Researcher: This site on an Archaeoglobales RelE/StbE toxin mixes aromatic side chains with acids and bases, so a binder must cover greasy surface without stranding charges. Ours is a nanobody, numbered sequentially like the target.

Target: MKRSKENFRVRLSPKAKKFLNKLPKNDRERILSVLGALRENPFSLNIRKLEGTEFHRVRAGRIYRIIIHIDWENRIVVVFKIDKREKVYDRL

Starting nanobody: QVQLVETGGGLVQPGGSLRLSCTASGFTIGKHAATWYRQAPGKQRELVAVIYKKGGPSNYTDSVRGRFTISRDNTKNMVYLQMNSLKPEDTAVYYCNVVFSDSWGQGTQVTVSS

Predicted starting complex, target first:
Amino acid sequence: MKRSKENFRVRLSPKAKKFLNKLPKNDRERILSVLGALRENPFSLNIRKLEGTEFHRVRAGRIYRIIIHIDWENRIVVVFKIDKREKVYDRL
Amino acid sequence: QVQLVETGGGLVQPGGSLRLSCTASGFTIGKHAATWYRQAPGKQRELVAVIYKKGGPSNYTDSVRGRFTISRDNTKNMVYLQMNSLKPEDTAVYYCNVVFSDSWGQGTQVTVSS
């Protein structure tokens, strides 16, 4: 069965990049794996709409959440924020 | 005024089929990628399918792949979601959208129940 490849470009906001750089190696590698999946095929992930915003949410393990904006026309995912699930929605 | 209107929902038995329609007004839907989402009670909307503006391949979330087909008819300014082999887990309100707008219609209810 053939599967489409999307080849999205993934860009991180300064806030998301700063958070990622502070993480322990194992946590950082888990998040980078999710960003790689976004690049190849966002549909391989469980993406949820954040109501009342232009954002979606992707899980990275049990602890982390990734807030993204998807530009389907240009095939770009902008990673707006990465944080623990209890904090990621603050100041959205 | 840009609007998207979803129609075609209903009550069907497991294994049944429905065809949802998304009618665009105020813009040309064929110039944009179009998406279907669904929202089950108590859950956030989830991405279901996308069709890109060029006639390239569509994509689907794994739970519907092989059962649902997204398509478009640019002469009618419409996008469709053909839903086959429906399961109770497909019960939700279905919404269409385009990338440039975060305006949502009222959606169309799909209920799959024996």
């Amino acid at each position: 069965m053939k599967r489409s490849k999307e080849n999205f470009r993934v860009r991180l906001s300064p806030k998301a990049k700063k958070f990622l750089n502070k993480l322990p190696k194992n946590d950082r590698e888990r998040i980078l794996s999710v960003l790689g999946a976004l690049r190849e095929n966002p549909f391989s992930l469980n993406i949820r709409k954040l109501e009342g915003t232009e954002f979606h949410r992707v899980r990275a393990g049990r602890i982390y959440r990734i807030i993204i904006h998807i530009d389907w026309e240009n095939r770009i995912v902008v990673v707006f924020k990465i944080d623990k699930r209890e904090k990621v929605y603050d100041r959205l | 005024q840009v609007q998207l209107v979803e129609t075609g929902g209903g009550l069907v038995q497991p294994g049944g089929s429905l065809r949802l329609s998304c009618t665009a007004s105020g813009f040309t839907i064929g110039k944009h990628a179009a998406t279907w989402y669904r929202q089950a009670p108590g859950k956030q909307r989830e991405l279901v399918a996308v069709i890109y503006k060029k006639g390239g391949p569509s994509n689907y979330t794994d739970s519907v792949r092989g059962r649902f087909t997204i398509s478009r008819d640019n002469t009618k300014n419409m996008v469709y979601l053909q839903m086959n082999s429906l399961k109770p887990e497909d019960t939700a309100v279905y919404y269409c959208n385009v990338v440039f707008s975060d305006s949502w219609g009222q959606g169309t209810q799909v209920t799959v129940s024996s």

Modeller: All structures and outcomes here are computed, and none is confirmed by experiment. Each variant is compared with the template, the best design so far.

Researcher: Does S58N make the binder stick better?

Modeller: No, predicted binding worsens. The binder's Ser58, in CDR2, only grazes the target's Ser4. The variant has no reliable pose, and so faint a contact leaves the loss unexplained.

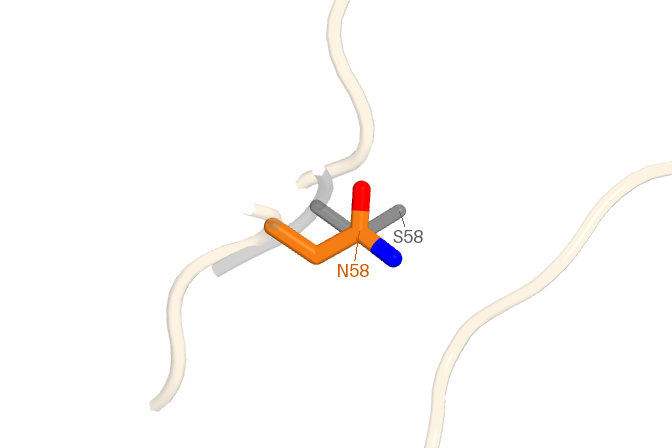
S58N, with no target residue near enough to draw; close-ups show old side chains gray, new ones orange and target residues blue. These views use one predicted model apiece and draw its polar contacts as dashes; a bond that most other predictions lack is treated as absent in the text.

Researcher: Would Y52F+N59Y+D102N compromise the hold?

Modeller: Yes, that is likely. The binder's Tyr52 and Asn59, in CDR2, both hydrogen-bond to the target's Glu6, while Asp102 in CDR3 pairs with its Lys49. Losing the hydroxyl and amide may strand Glu6, but the pose is uncertain and no change can be singled out.

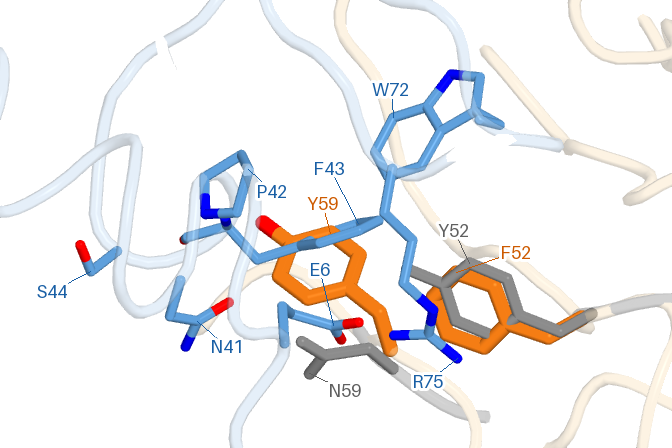
Y52F+N59Y overlaid on the template's pose, near target Glu6, Asn41, Phe43 and Trp72.

Researcher: Is H32Y expected to increase affinity?

Modeller: No, a decrease is expected. His32 in CDR1 hydrogen-bonds to the target's Glu73. The longer tyrosine may not reproduce that bond in this template, though its placement is unclear.

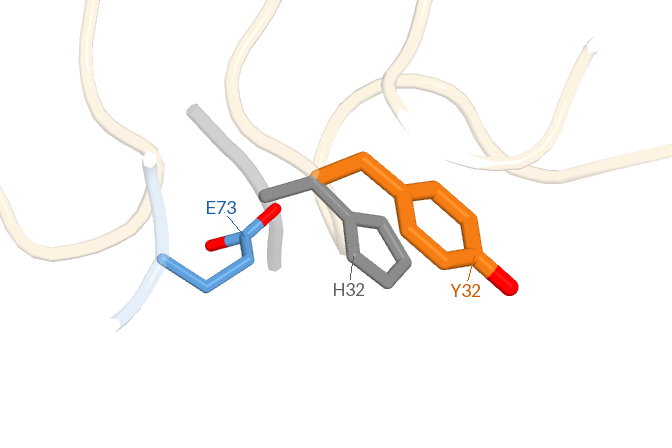
H32Y beside target Glu73.

Researcher: Is Y52G+S58N a better binder than the template?

Modeller: No, it is predicted to be poorer, with no dependable pose. Glycine removes a ring that lies against the target's Glu6, Trp72 and Arg75, plausibly leaving a gap. However, S58N is unfavorable even alone.

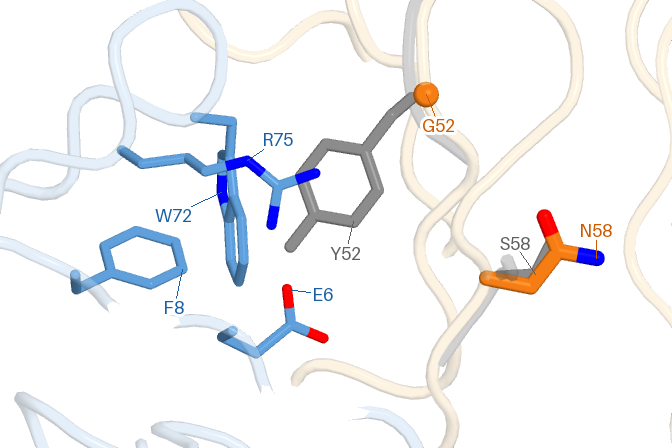
Y52G+S58N overlaid on the template's pose, near target Glu6, Phe8, Trp72 and Arg75.

Researcher: Does N59E improve binding?

Modeller: No, modelled binding weakens. The binder's Asn59 hydrogen-bonds to the target's Glu6 and Asn41 and rests against Phe43. Glutamate's position is unresolved, but it would swap a hydrogen-bond donor for a negative charge beside another acid.

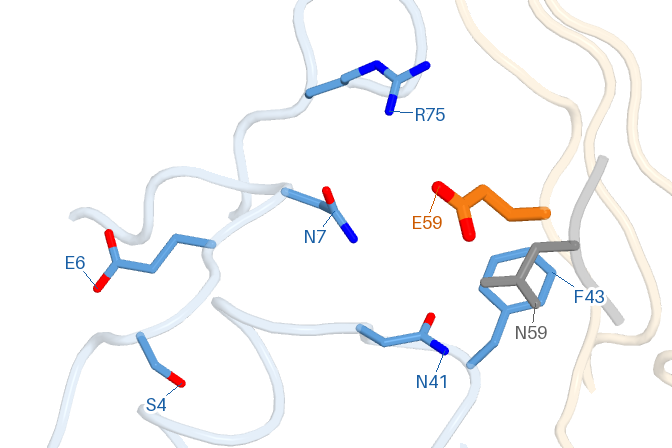
N59E near target Glu6, Asn41 and Phe43.

Researcher: Would P57L+S58A+N59I loosen the grip?

Modeller: Yes, probably. This stretch of CDR2 gives up the proline lying against the target's Ser4, and isoleucine cannot make Asn59's side-chain hydrogen bonds. Either could matter, and no trustworthy pose emerges to help decide.

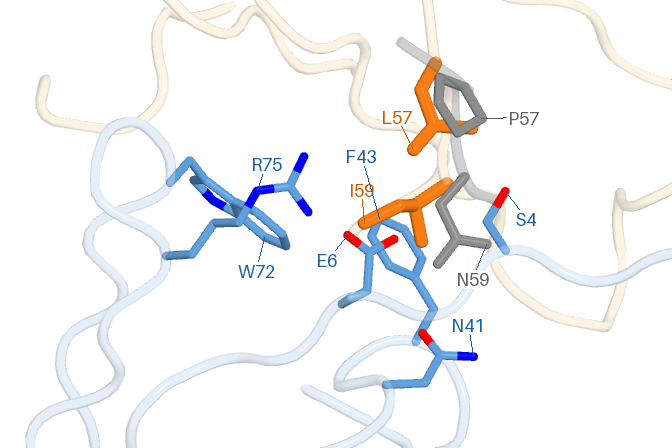
P57L+N59I overlaid on the template's pose, near target Ser4, Glu6, Asn41 and Phe43.

Researcher: Should T35N+Y52W raise affinity?

Modeller: No, it is expected to fall. The binder's Thr35, in CDR1, and Tyr52 both touch the target's Trp72. A more polar amide and a larger ring may fit poorly there, although the variant's contacts are uncertain.

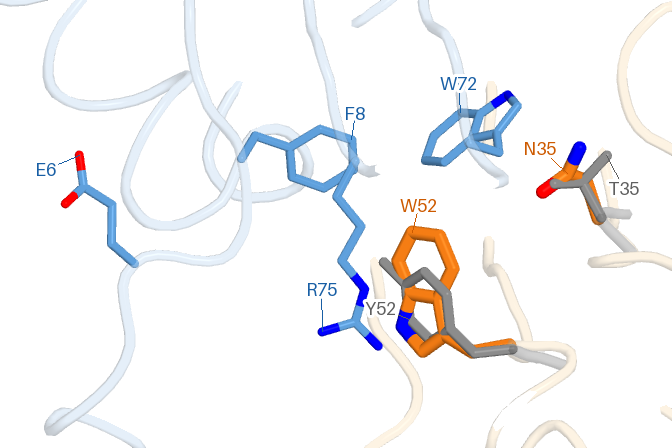
T35N+Y52W near target Glu6, Phe8, Trp72 and Arg75.

Researcher: Does T35S+P57L beat the template?

Modeller: No, it is the poorer binder in the prediction. Serine lacks the methyl Thr35 can offer the target's Trp72, and leucine adds bulk near its Ser4. With no settled pose, both remain suspects.

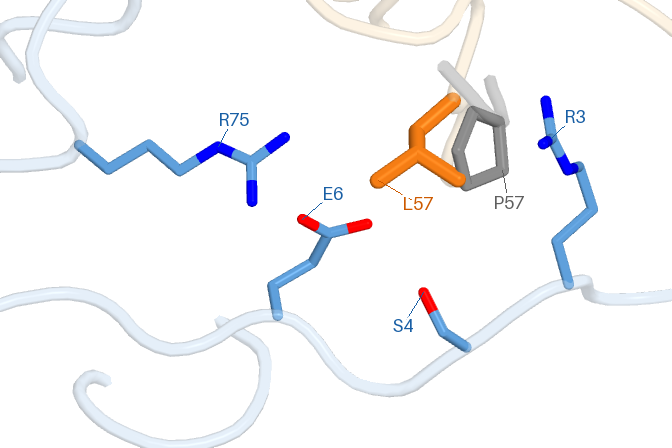
P57L near target Arg3, Ser4, Glu6 and Arg75.

Researcher: Does N59H+V99L stick better?

Modeller: No, computed binding worsens. Histidine may miss Asn59's hydrogen bonds, and leucine may crowd the spot where Val99, in CDR3, meets the target's Asp71, Trp72 and Glu73. The pose is too doubtful to say.

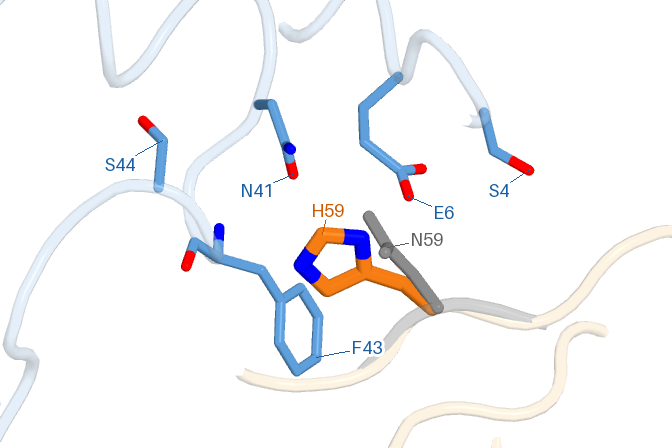
N59H overlaid on the template's pose, near target Glu6, Asn41 and Phe43.

Researcher: Would D102F compromise the hold?

Modeller: Unlikely; the predicted hold stays about the same, so we keep the template. The binder's Asp102 bridges to the target's Lys49 and touches Glu54. Phenylalanine cannot be placed reliably, but the tie suggests that salt bridge is dispensable.

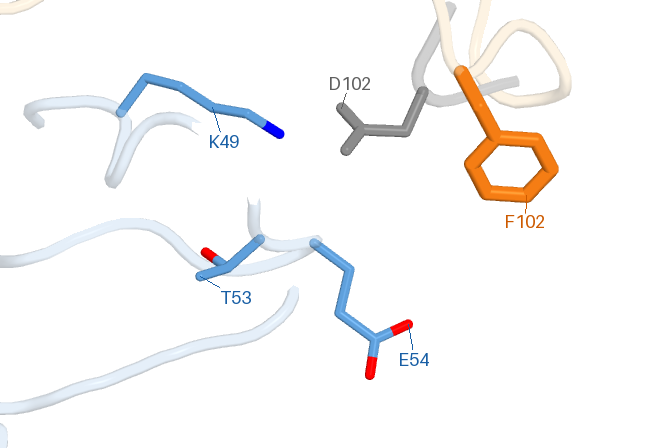
D102F near target Lys49, Thr53 and Glu54.

Researcher: Is V50M expected to increase affinity?

Modeller: No, a drop is expected. Val50 in CDR2 sits against the target's Phe43 and Trp72. Methionine is also hydrophobic, so its length or flexibility may be the trouble, though its contacts are unknown.

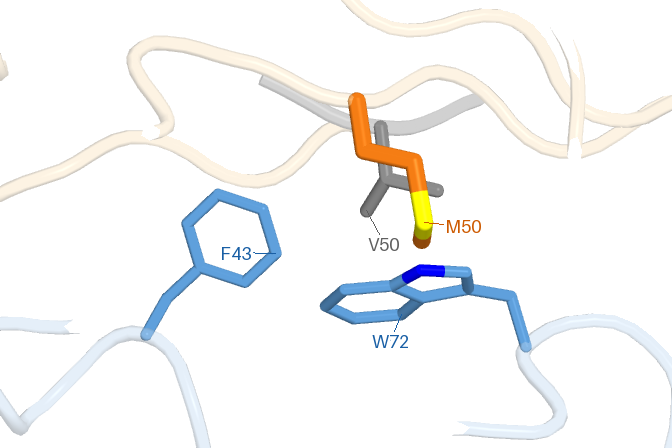
V50M beside target Phe43 and Trp72.

Researcher: Is P57S+F100S a better binder?

Modeller: Yes, it is predicted to be better and becomes the template. Binder position 57 trades contact with the target's Ser4 for a brush with Arg75. In CDR3, Phe100 has no steady contact, whereas Ser100 grazes the target's Ile70 and Trp72. The binder's Ala33 also gains a backbone hydrogen bond to Glu73. Perhaps the loops settle better, but the credit cannot be divided.

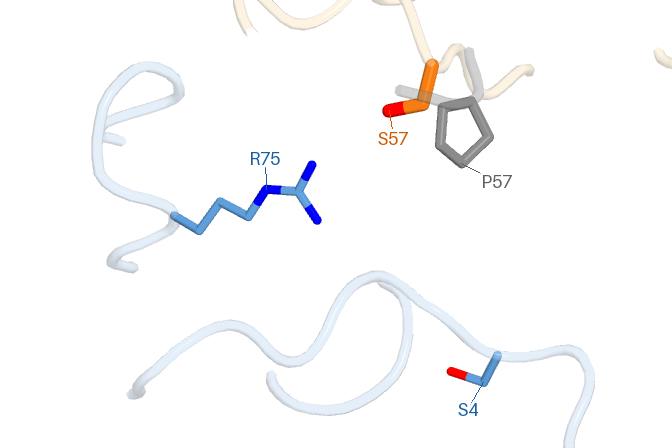
P57S near target Ser4 and Arg75.

Researcher: Does D102N alone make it stick better?

Modeller: Yes, modelled binding improves, and we carry it forward. The binder's Asp102 pairs with the target's Lys49 and touches Gly52 and Thr53; Asn102 keeps only Thr53. A neutral residue may be easier to accommodate by this acidic loop, which would also fit phenylalanine being tolerated.

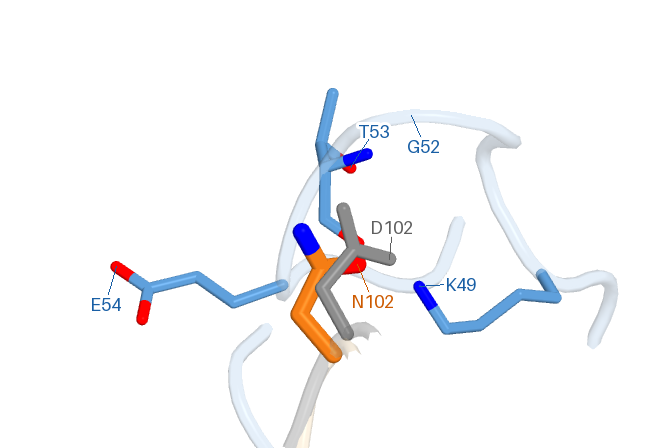
D102N near target Lys49, Gly52, Thr53 and Glu54.

Researcher: Would G30S+A33S+V99G weaken the hold?

Modeller: Unlikely; the predicted hold tightens, and all three join the template. In CDR1, Ser33 still touches the target's Trp72, as alanine does, and adds a hydrogen bond to its backbone. The binder's Ser100 also bonds to that backbone, and its Thr61 reaches Phe43. Position 30 makes no steady contact either way, and Gly99, like valine here, just skims Glu73. The new bonds may explain the gain, but no change is isolated.

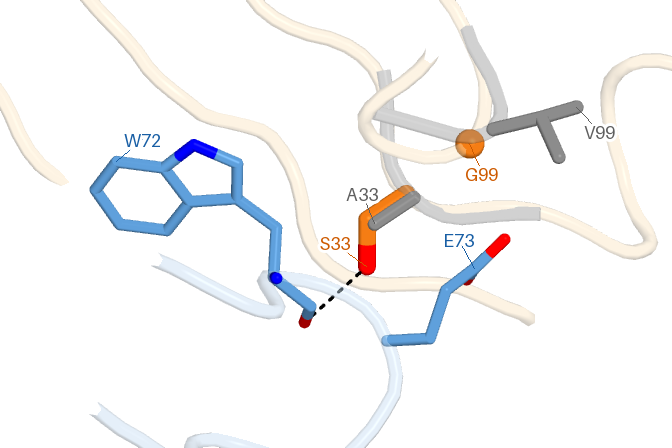
A33S+V99G beside target Trp72 and Glu73.

Researcher: Is T35M+N59L expected to raise affinity?

Modeller: No, a large decrease is expected, with no credible pose. Methionine could crowd the target's Trp72, while leucine forfeits Asn59's hydrogen bonds to Glu6 and Asn41.

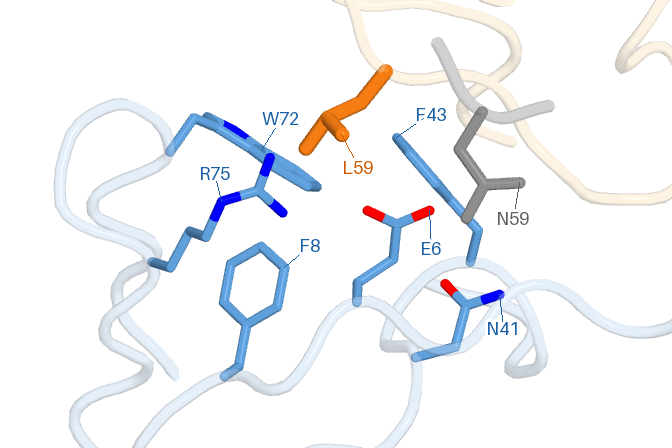
N59L near target Glu6, Asn41, Phe43 and Trp72.

Researcher: Is H32Y on the current template a better binder?

Modeller: Yes, this time it is predicted to be better, and it is kept. His32 touches and hydrogen-bonds to the target's Glu73, whereas Tyr32 only brushes it. The binder also loses Ser33's packing against Trp72, Thr61's against Phe43, and Ser100's bond to the Trp72 backbone. These contacts do not explain the gain, but the reversal suggests the effect depends on the surrounding changes.

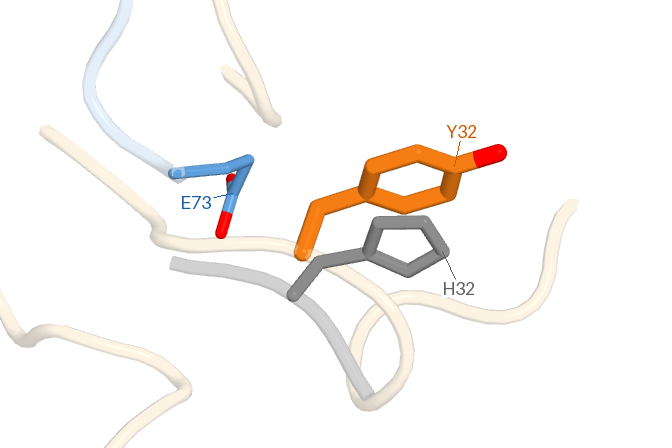
H32Y next to target Glu73.

Researcher: Does S33E+K54R improve binding?

Modeller: No, predicted binding is far worse. The binder's Ser33 hydrogen-bonds to the target's Glu73 through backbone and side chain; Glu33 loses both and touches Trp72, perhaps repelled by the neighboring acid. In CDR2, Arg54 loses lysine's faint contact with the target's Arg75. The binder gains a Lys53 salt bridge to Glu73 and Thr61 contact with Phe43, but its Thr35, Tyr37 and Tyr52 lose packing against Trp72, His56 and Phe8, respectively.

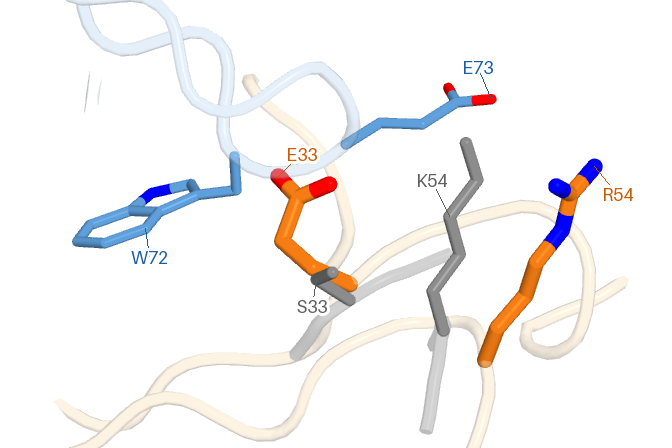
S33E+K54R near target Trp72 and Glu73.

Researcher: Which design is best overall?

Modeller: The one carrying G30S+H32Y+A33S+P57S+V99G+F100S+D102N. It has a confidently modelled interface and is predicted to bind far better than the start.

Its sequence: QVQLVETGGGLVQPGGSLRLSCTASGFTISKYSATWYRQAPGKQRELVAVIYKKGGSSNYTDSVRGRFTISRDNTKNMVYLQMNSLKPEDTAVYYCNVGSSNSWGQGTQVTVSS

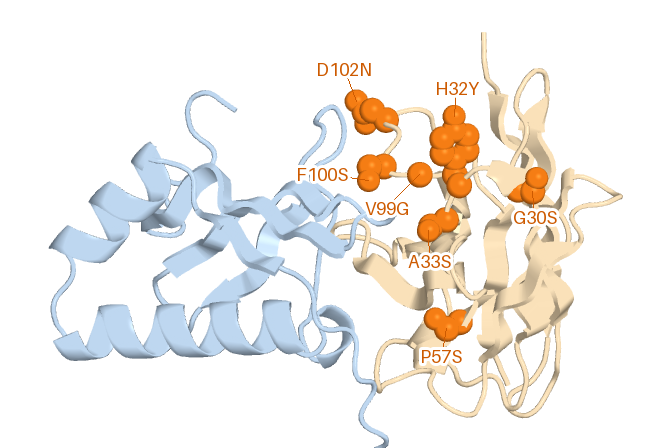
The final complex, target pale blue and binder pale orange, with changed side chains as orange spheres.

Researcher: What does this target want from a binder?

Modeller: The predictions favor compact side chains against its Phe43 and Trp72, supplied by the binder's Thr35, Leu47 and Val50. They favor hydrogen-bond donors for its acids: Tyr52 and Asn59 for Glu6, and Ser33 for Glu73. The binder's framework residues Tyr37, Gln39, Gln44 to Leu47 and Trp104 hold the target's Ile47 to Lys49, Glu51, His56 and Arg57, partly through backbone pairing, though none of them is varied here.

In CDR3, the favored combination is small residues at 99 and 100, with Ser100 bonding to the target's Ile70 backbone, and neutral asparagine at 102. Tyr32 helps only in the later template. The predictions argue against methionine at 50, asparagine at 58 and an acid at 59. Replacing Thr35 or Tyr52, or putting an acid at 33, also looks unfavorable, though that evidence comes only from combined changes.